# Designing a minibinder for an Enterococcus immunoglobulin-like domain-containing protein

The target is an immunoglobulin-like domain-containing protein from Enterococcus.

Target sequence: MLEAYGAVLPNEYTIGESYITGKYIGGVAKARIAINGTPQALGGTFDSGLFKYYVGANKIKIDDQVTMTAYDINNRVLESNKSIVVRNNKVGEIDG

Starting minibinder: NFSLSEFSDKELKKLRKKLRKYFKKIGKADFFDDAVDAALKKPEDAEPIKNTLRNLLEEYGGDPGEAKALLDRFVEIIERRARAAAA

This is the structural model for those sequences.
Amino acid sequence: MLEAYGAVLPNEYTIGESYITGKYIGGVAKARIAINGTPQALGGTFDSGLFKYYVGANKIKIDDQVTMTAYDINNRVLESNKSIVVRNNKVGEIDG
Amino acid sequence: NFSLSEFSDKELKKLRKKLRKYFKKIGKADFFDDAVDAALKKPEDAEPIKNTLRNLLEEYGGDPGEAKALLDRFVEIIERRARAAAA
Repeated sequence: MLEAYGAVLPNEYTIGESYITGKYIGGVAKARIAINGTPQALGGTFDSGLFKYYVGANKIKIDDQVTMTAYDINNRVLESNKSIVVRNNKVGEIDG
Repeated sequence: NFSLSEFSDKELKKLRKKLRKYFKKIGKADFFDDAVDAALKKPEDAEPIKNTLRNLLEEYGGDPGEAKALLDRFVEIIERRARAAAA
């Protein structure tokens, strides 16, 4: 039962980027991704409605299922298993 | 200012070496190396890297306090260098 609320709105993640970025609302202070169900490190910075979570350039592959769980400062879950769209940039298929 | 950059390079190498041993012990040495390279490449975005690495040190079976302090110092130097270069 949540006394506080929060959610993340992750941007699409492009293979090779070191960070997952996006917007957040509410009391989100930390986040963790899971790659194919395997939890990764808790981390992230959350400031002024924008977040950045370090994942590393070589961690996520195009076929991975990636989700993010958002936490408040006390490690309470505010939103779980938010899907992250994973994209590959291909020559001639990049659209601004 | 070569003198400041040379001095911080030596300190960063020393801290990196010490920290890498902690991350190696938990099987995360390669992740640590990649994270450090990212932080050096874009120091203004080092804080999310620090947060991830700091939380990984909770997997260390001993007392992670020393390693966390070394990490805080390491990132502080990276950020200080970035501020100096931007001035």

All structures and outcomes here come from a prediction model, and none has been tested experimentally.

## The binder's aspartates at the interface

What happens when the binder's aspartate 34 goes to phenylalanine and aspartate 45 to arginine? The variant ranks lower than the starting design, which remains the template, the design each new variant builds on. Asp34 makes a backbone hydrogen bond with the target's Tyr54, while Asp45 lies against the target's Tyr19 and forms a salt bridge with its Lys52. Arginine would turn that attraction into repulsion, but the variant cannot be placed reliably, and either replacement could be responsible.

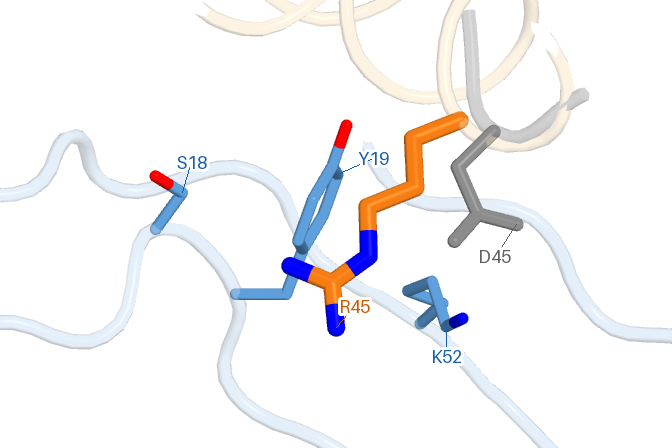
Aspartate 45 to arginine, overlaid on the template's pose, with the old side chain gray, the new one orange and the target's Ser18, Tyr19 and Lys52 blue. In every panel, a dashed line is a polar contact in that particular model; a bond that most other predictions lack is treated as absent in the text.

What about aspartate 34 to glutamate alone? The calculation disfavors it, and the binding pose becomes uncertain. Glutamate keeps the charge and adds just one methylene group, so length may matter beside the target's Tyr54, though the original backbone hydrogen bond does not explain why.

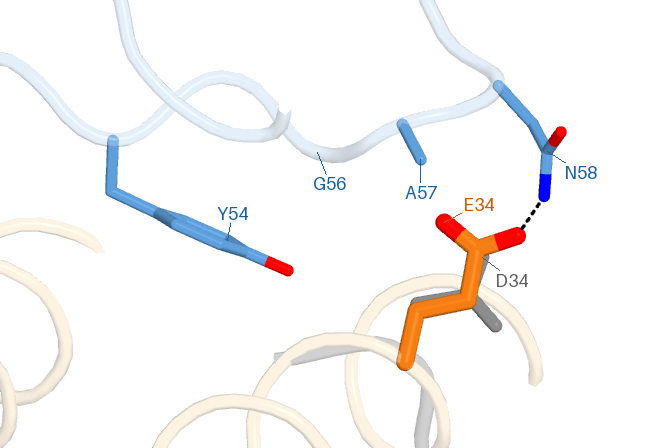
Aspartate 34 to glutamate, with the target's Tyr54, Gly56, Ala57 and Asn58.

## Along helix 3

How does the binder fare with glutamate 47 to tryptophan and asparagine 55 to glycine? This variant ranks higher and becomes the template. Glu47 rests against the target's Thr45, which tryptophan only brushes. Asn55 packs against the target's Leu42 and hydrogen bonds to its backbone, whereas glycine just grazes that loop. Elsewhere, the binder's Phe31 gains contact with the target's Val55, and its Lys28 approaches the target's Lys59. Since both replaced positions lose contact, the benefit may come from how the whole binder settles.

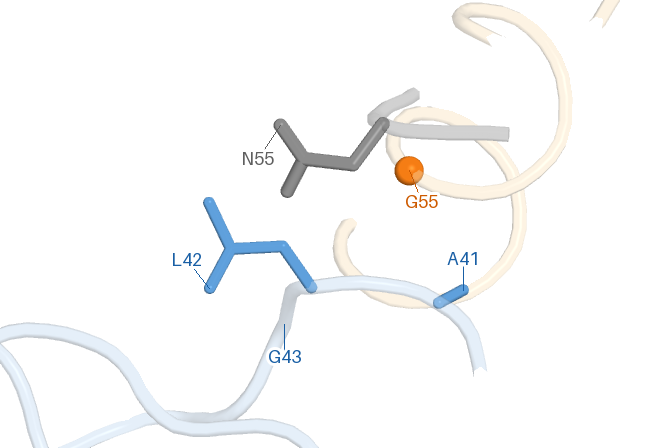
Asparagine 55 to glycine, with the target's Ala41, Leu42 and Gly43.

Can the binder take threonine 52 to glutamate? The replacement is predicted to be very harmful. Thr52 sits against the target's Tyr54 and hydrogen bonds to its backbone, while the variant has no dependable pose. A longer, charged side chain probably fits poorly so close to the target's main chain.

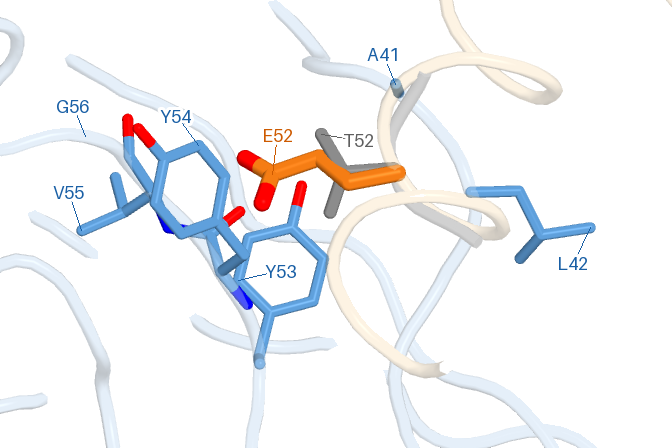
Threonine 52 to glutamate, overlaid on the template's pose, with the target's Ala41, Leu42 and Tyr53 through Gly56.

And isoleucine 49 to methionine? It ranks far lower, with the binder's placement in doubt. Ile49 packs against the target's Tyr19 and Tyr54. Methionine is also hydrophobic, but it is unbranched and flexible, which suggests that these rings call for a particular shape.

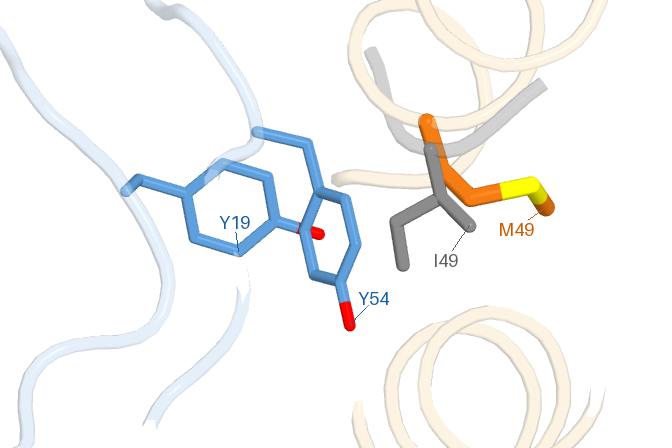
Isoleucine 49 to methionine, with the target's Tyr19 and Tyr54.

## Along helix 2

What comes of lysine 28 to glutamate together with aspartate 34 to phenylalanine? The calculation strongly disfavors the pair. The binder's Lys28 lies near the target's Lys59, so glutamate could in principle turn repulsion into attraction, yet no reliable complex emerges. Asp34 only skims the target's Tyr54 and Asn58 in this template, and a bulky ring in its place could mask any benefit.

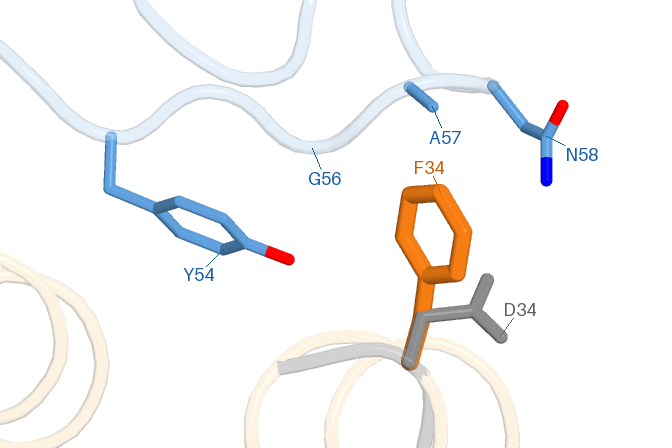
Aspartate 34 to phenylalanine, overlaid on the template's pose, with the target's Tyr54, Gly56, Ala57 and Asn58.

Does lysine 28 to tryptophan make a difference by itself? It ranks much lower and leaves the pose unresolved. The replacement removes a like charge near the target's Lys59, so the known contacts do not account for the result. An apparent repulsion is not always worth removing.

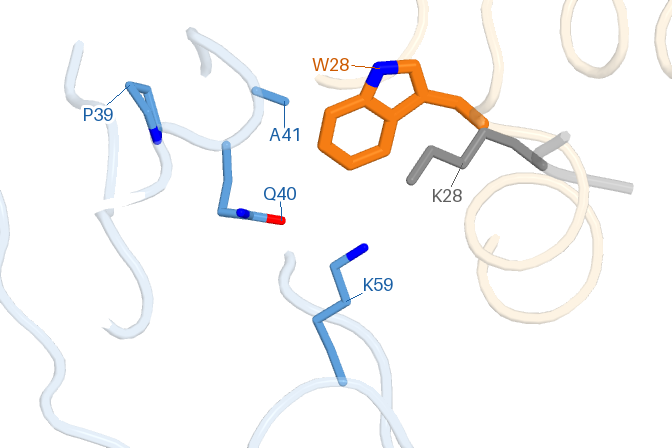
Lysine 28 to tryptophan, with the target's Pro39, Gln40, Ala41 and Lys59.

What does alanine 35 to asparagine do? The predicted harm is large. The binder's Ala35 lies against the target's Tyr54, and with asparagine the model finds no convincing arrangement. A small nonpolar methyl group likely suits the ring better than a larger amide that needs hydrogen bond partners.

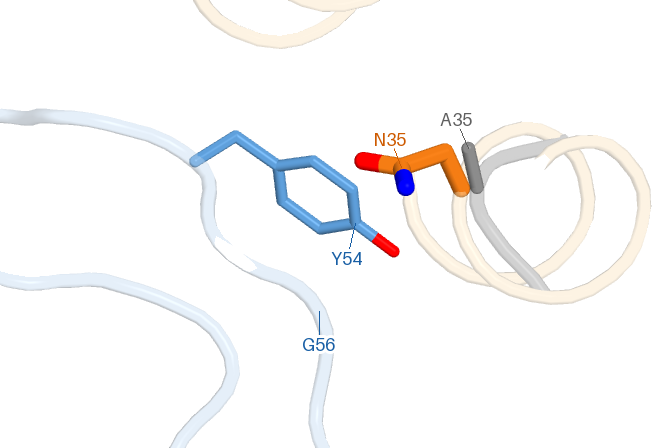
Alanine 35 to asparagine, overlaid on the template's pose, with the target's Tyr54 and Gly56.

How about phenylalanine 31 to leucine with alanine 35 to glutamate? This variant falls far below the template in rank, and its pose is doubtful. The binder's Phe31 covers the target's Tyr54, Val55 and Lys59. Leucine offers less surface, while glutamate brings bulk and charge to where Ala35 meets the target's Tyr54. Either could be costly.

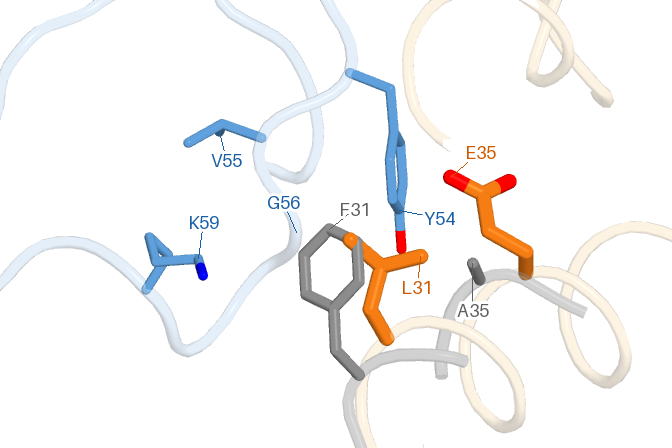
Phenylalanine 31 to leucine and alanine 35 to glutamate, overlaid on the template's pose, with the target's Tyr54, Val55, Gly56 and Lys59.

## Around the target's Tyr19

What follows from proline 48 to valine and isoleucine 49 to valine? The pair is disfavored. Val48 keeps proline's contacts with the target's Tyr19, Thr45 and Lys52 and also reaches Tyr53 and Tyr54, while Val49 still meets the target's Tyr19 and Tyr54. The binder's Ala38 gains packing against the target's Tyr54, and its Glu59 forms a salt bridge with the target's Arg32, but its Phe31 leaves the target's Lys59. Broader contact does not ensure a higher rank, perhaps because the smaller Val49 fills its space less well.

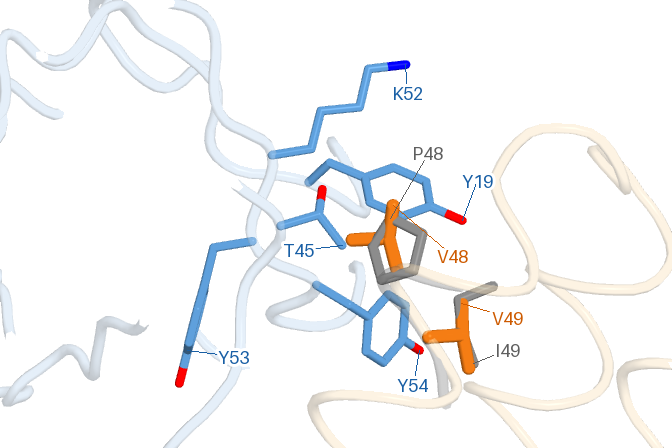
Proline 48 to valine and isoleucine 49 to valine, with the target's Tyr19, Thr45, Lys52, Tyr53 and Tyr54.

What is the effect of alanine 39 to proline? It is predicted to be helpful and joins the template. Ala39, in the loop after helix 2, has no consistent contact with the target. Proline lightly touches the target's Tyr19, and the neighboring binder residue Ala38 now rests against the target's Tyr54. Proline restricts the backbone, so it may hold the loop in a useful shape.

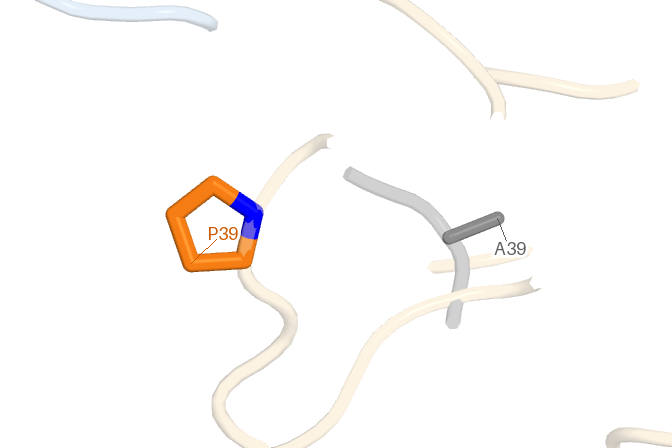
Alanine 39 to proline, with the earlier binder overlaid on the new pose and no target residue near enough to be drawn.

## Across the binding face

Where does phenylalanine 7 to glutamate, combined with aspartate 34 to glutamate, leave the design? It ranks far lower, without a trustworthy pose. The binder's Phe7 makes no lasting target contact, so any effect there may act through the binder's own fold. Asp34 grazes the target's Tyr54 and Asn58, and lengthening it is already disfavored alone in the starting design.

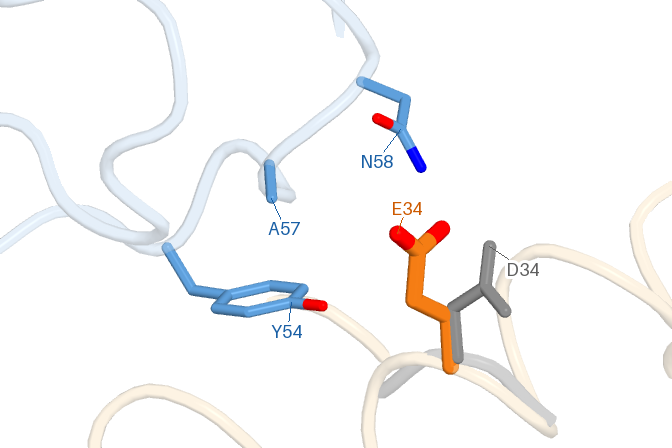
Aspartate 34 to glutamate, overlaid on the template's pose, with the target's Tyr54, Ala57 and Asn58.

What of phenylalanine 31 to methionine and leucine 56 to isoleucine? Together they are predicted to do substantial harm, and the placement is uncertain. In the template, Phe31 meets the target's Tyr54 and Lys59, and Leu56 meets its Ala41. Both replacements remain hydrophobic, so the lost ring or the shifted branch point may be the cause.

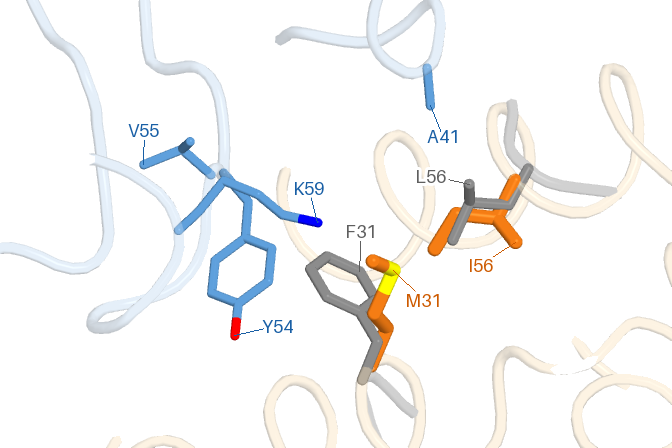
Phenylalanine 31 to methionine and leucine 56 to isoleucine, overlaid on the template's pose, with the target's Ala41, Tyr54, Val55 and Lys59.

How does proline 48 to valine do alongside threonine 52 to serine? The calculation favors this variant, and both replacements enter the template. Val48 again extends proline's contacts to the target's Tyr53 and Tyr54, this time with Ile49 intact. Ser52 gives up threonine's hydrogen bond and packing at the target's Tyr54, only brushing it and the loop from Ala41 to Gly44.

The binder's Asp34 and Ala35 gain backbone hydrogen bonds with the target's Tyr54, and Pro39 takes over from Asp45 in bonding to the target's Tyr19. The binder's Phe31 loses the target's Lys59. The smaller serine may let the binder reseat, but neither replacement is tested alone.

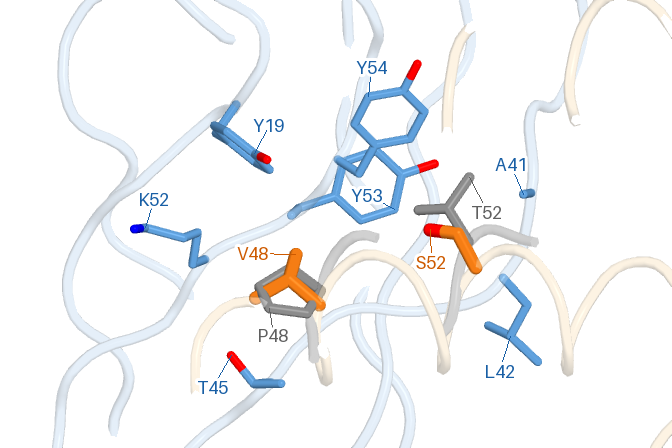
Proline 48 to valine and threonine 52 to serine, with the target's Tyr19, Ala41, Leu42, Thr45, Lys52, Tyr53 and Tyr54.

What happens with isoleucine 49 to alanine? The rank drops sharply, and the model cannot settle on a pose. Alanine removes most of the side chain that meets the target's Tyr19 and Tyr54. Taken with the methionine and valine variants, this suggests that both the size and the branching of isoleucine matter.

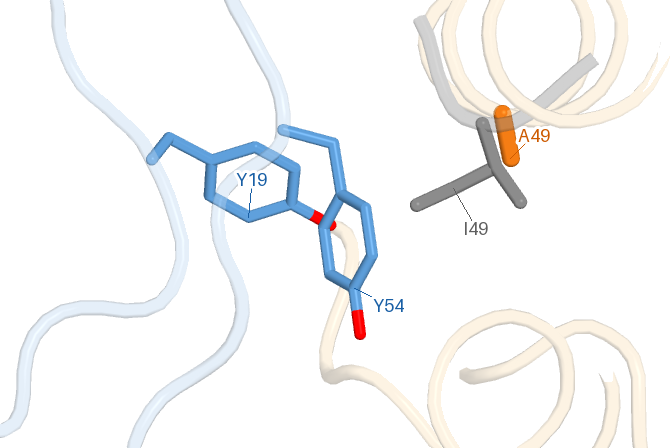
Isoleucine 49 to alanine, overlaid on the template's pose, with the target's Tyr19 and Tyr54.

How do aspartate 34 to glutamate and alanine 35 to glycine work together? They are heavily disfavored, with no secure placement. Both original residues make backbone hydrogen bonds with the target's Tyr54. Glycine removes the methyl group that lies against that tyrosine and may loosen the helix, although the glutamate could also explain the result.

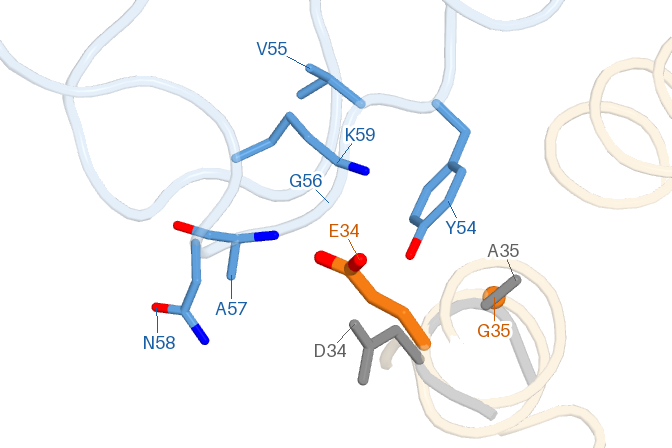
Alanine 35 to glycine and aspartate 34 to glutamate, overlaid on the template's pose, with the target's Tyr54 through Lys59.

And alanine 35 to phenylalanine with valine 48 to arginine? This variant ranks far lower, and its binding mode is unclear. Phenylalanine probably crowds the target's Tyr54 where Ala35 fits. Arginine puts a long, positive side chain where Val48 nestles among the target's tyrosines and Lys52. Their effects cannot be separated.

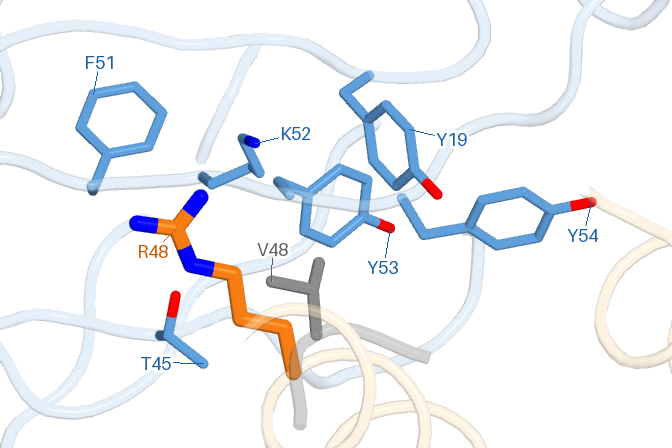
Valine 48 to arginine, overlaid on the template's pose, with the target's Tyr19, Thr45, Phe51, Lys52, Tyr53 and Tyr54.

## What the target wants from a binder

The best design carries alanine 39 to proline, glutamate 47 to tryptophan, proline 48 to valine, threonine 52 to serine and asparagine 55 to glycine. It ranks far higher than the start, and its interface is predicted with confidence.

Final sequence: NFSLSEFSDKELKKLRKKLRKYFKKIGKADFFDDAVDAPLKKPEDAWVIKNSLRGLLEEYGGDPGEAKALLDRFVEIIERRARAAAA

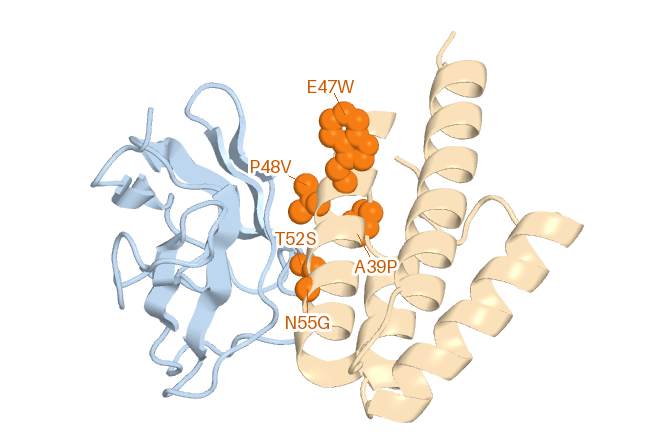
The whole final complex, with the target pale blue, the binder pale orange and the side chains that differ from the start as orange spheres.

The predictions favor a close, mostly nonpolar fit around the target's Tyr54 and Tyr19. The binder's Phe31, Ala35, Ala38, Val48 and Ile49 surround Tyr54, and the last two also meet Tyr19. The clearest preferences are for isoleucine at 49, alanine at 35, aspartate at 34 and proline at 39. Paired replacements also point to an aromatic ring at 31, a compact nonpolar residue at 48 and a small hydroxyl side chain at 52.

Around this center, the modelled binder has salt bridges from its Asp45 to the target's Lys52 and from its Glu59 to the target's Arg32. Its Asn51 hydrogen bonds to the backbone of the target's Gly44, and its Leu56 rests against the target's Ala41.

The calculations argue against larger side chains at binder positions 34 and 35, a long charged one at 52, and reshaping or shrinking Ile49. They also favor keeping Lys28, despite its charge. Near these tyrosines, even a conservative replacement can be predicted to do harm.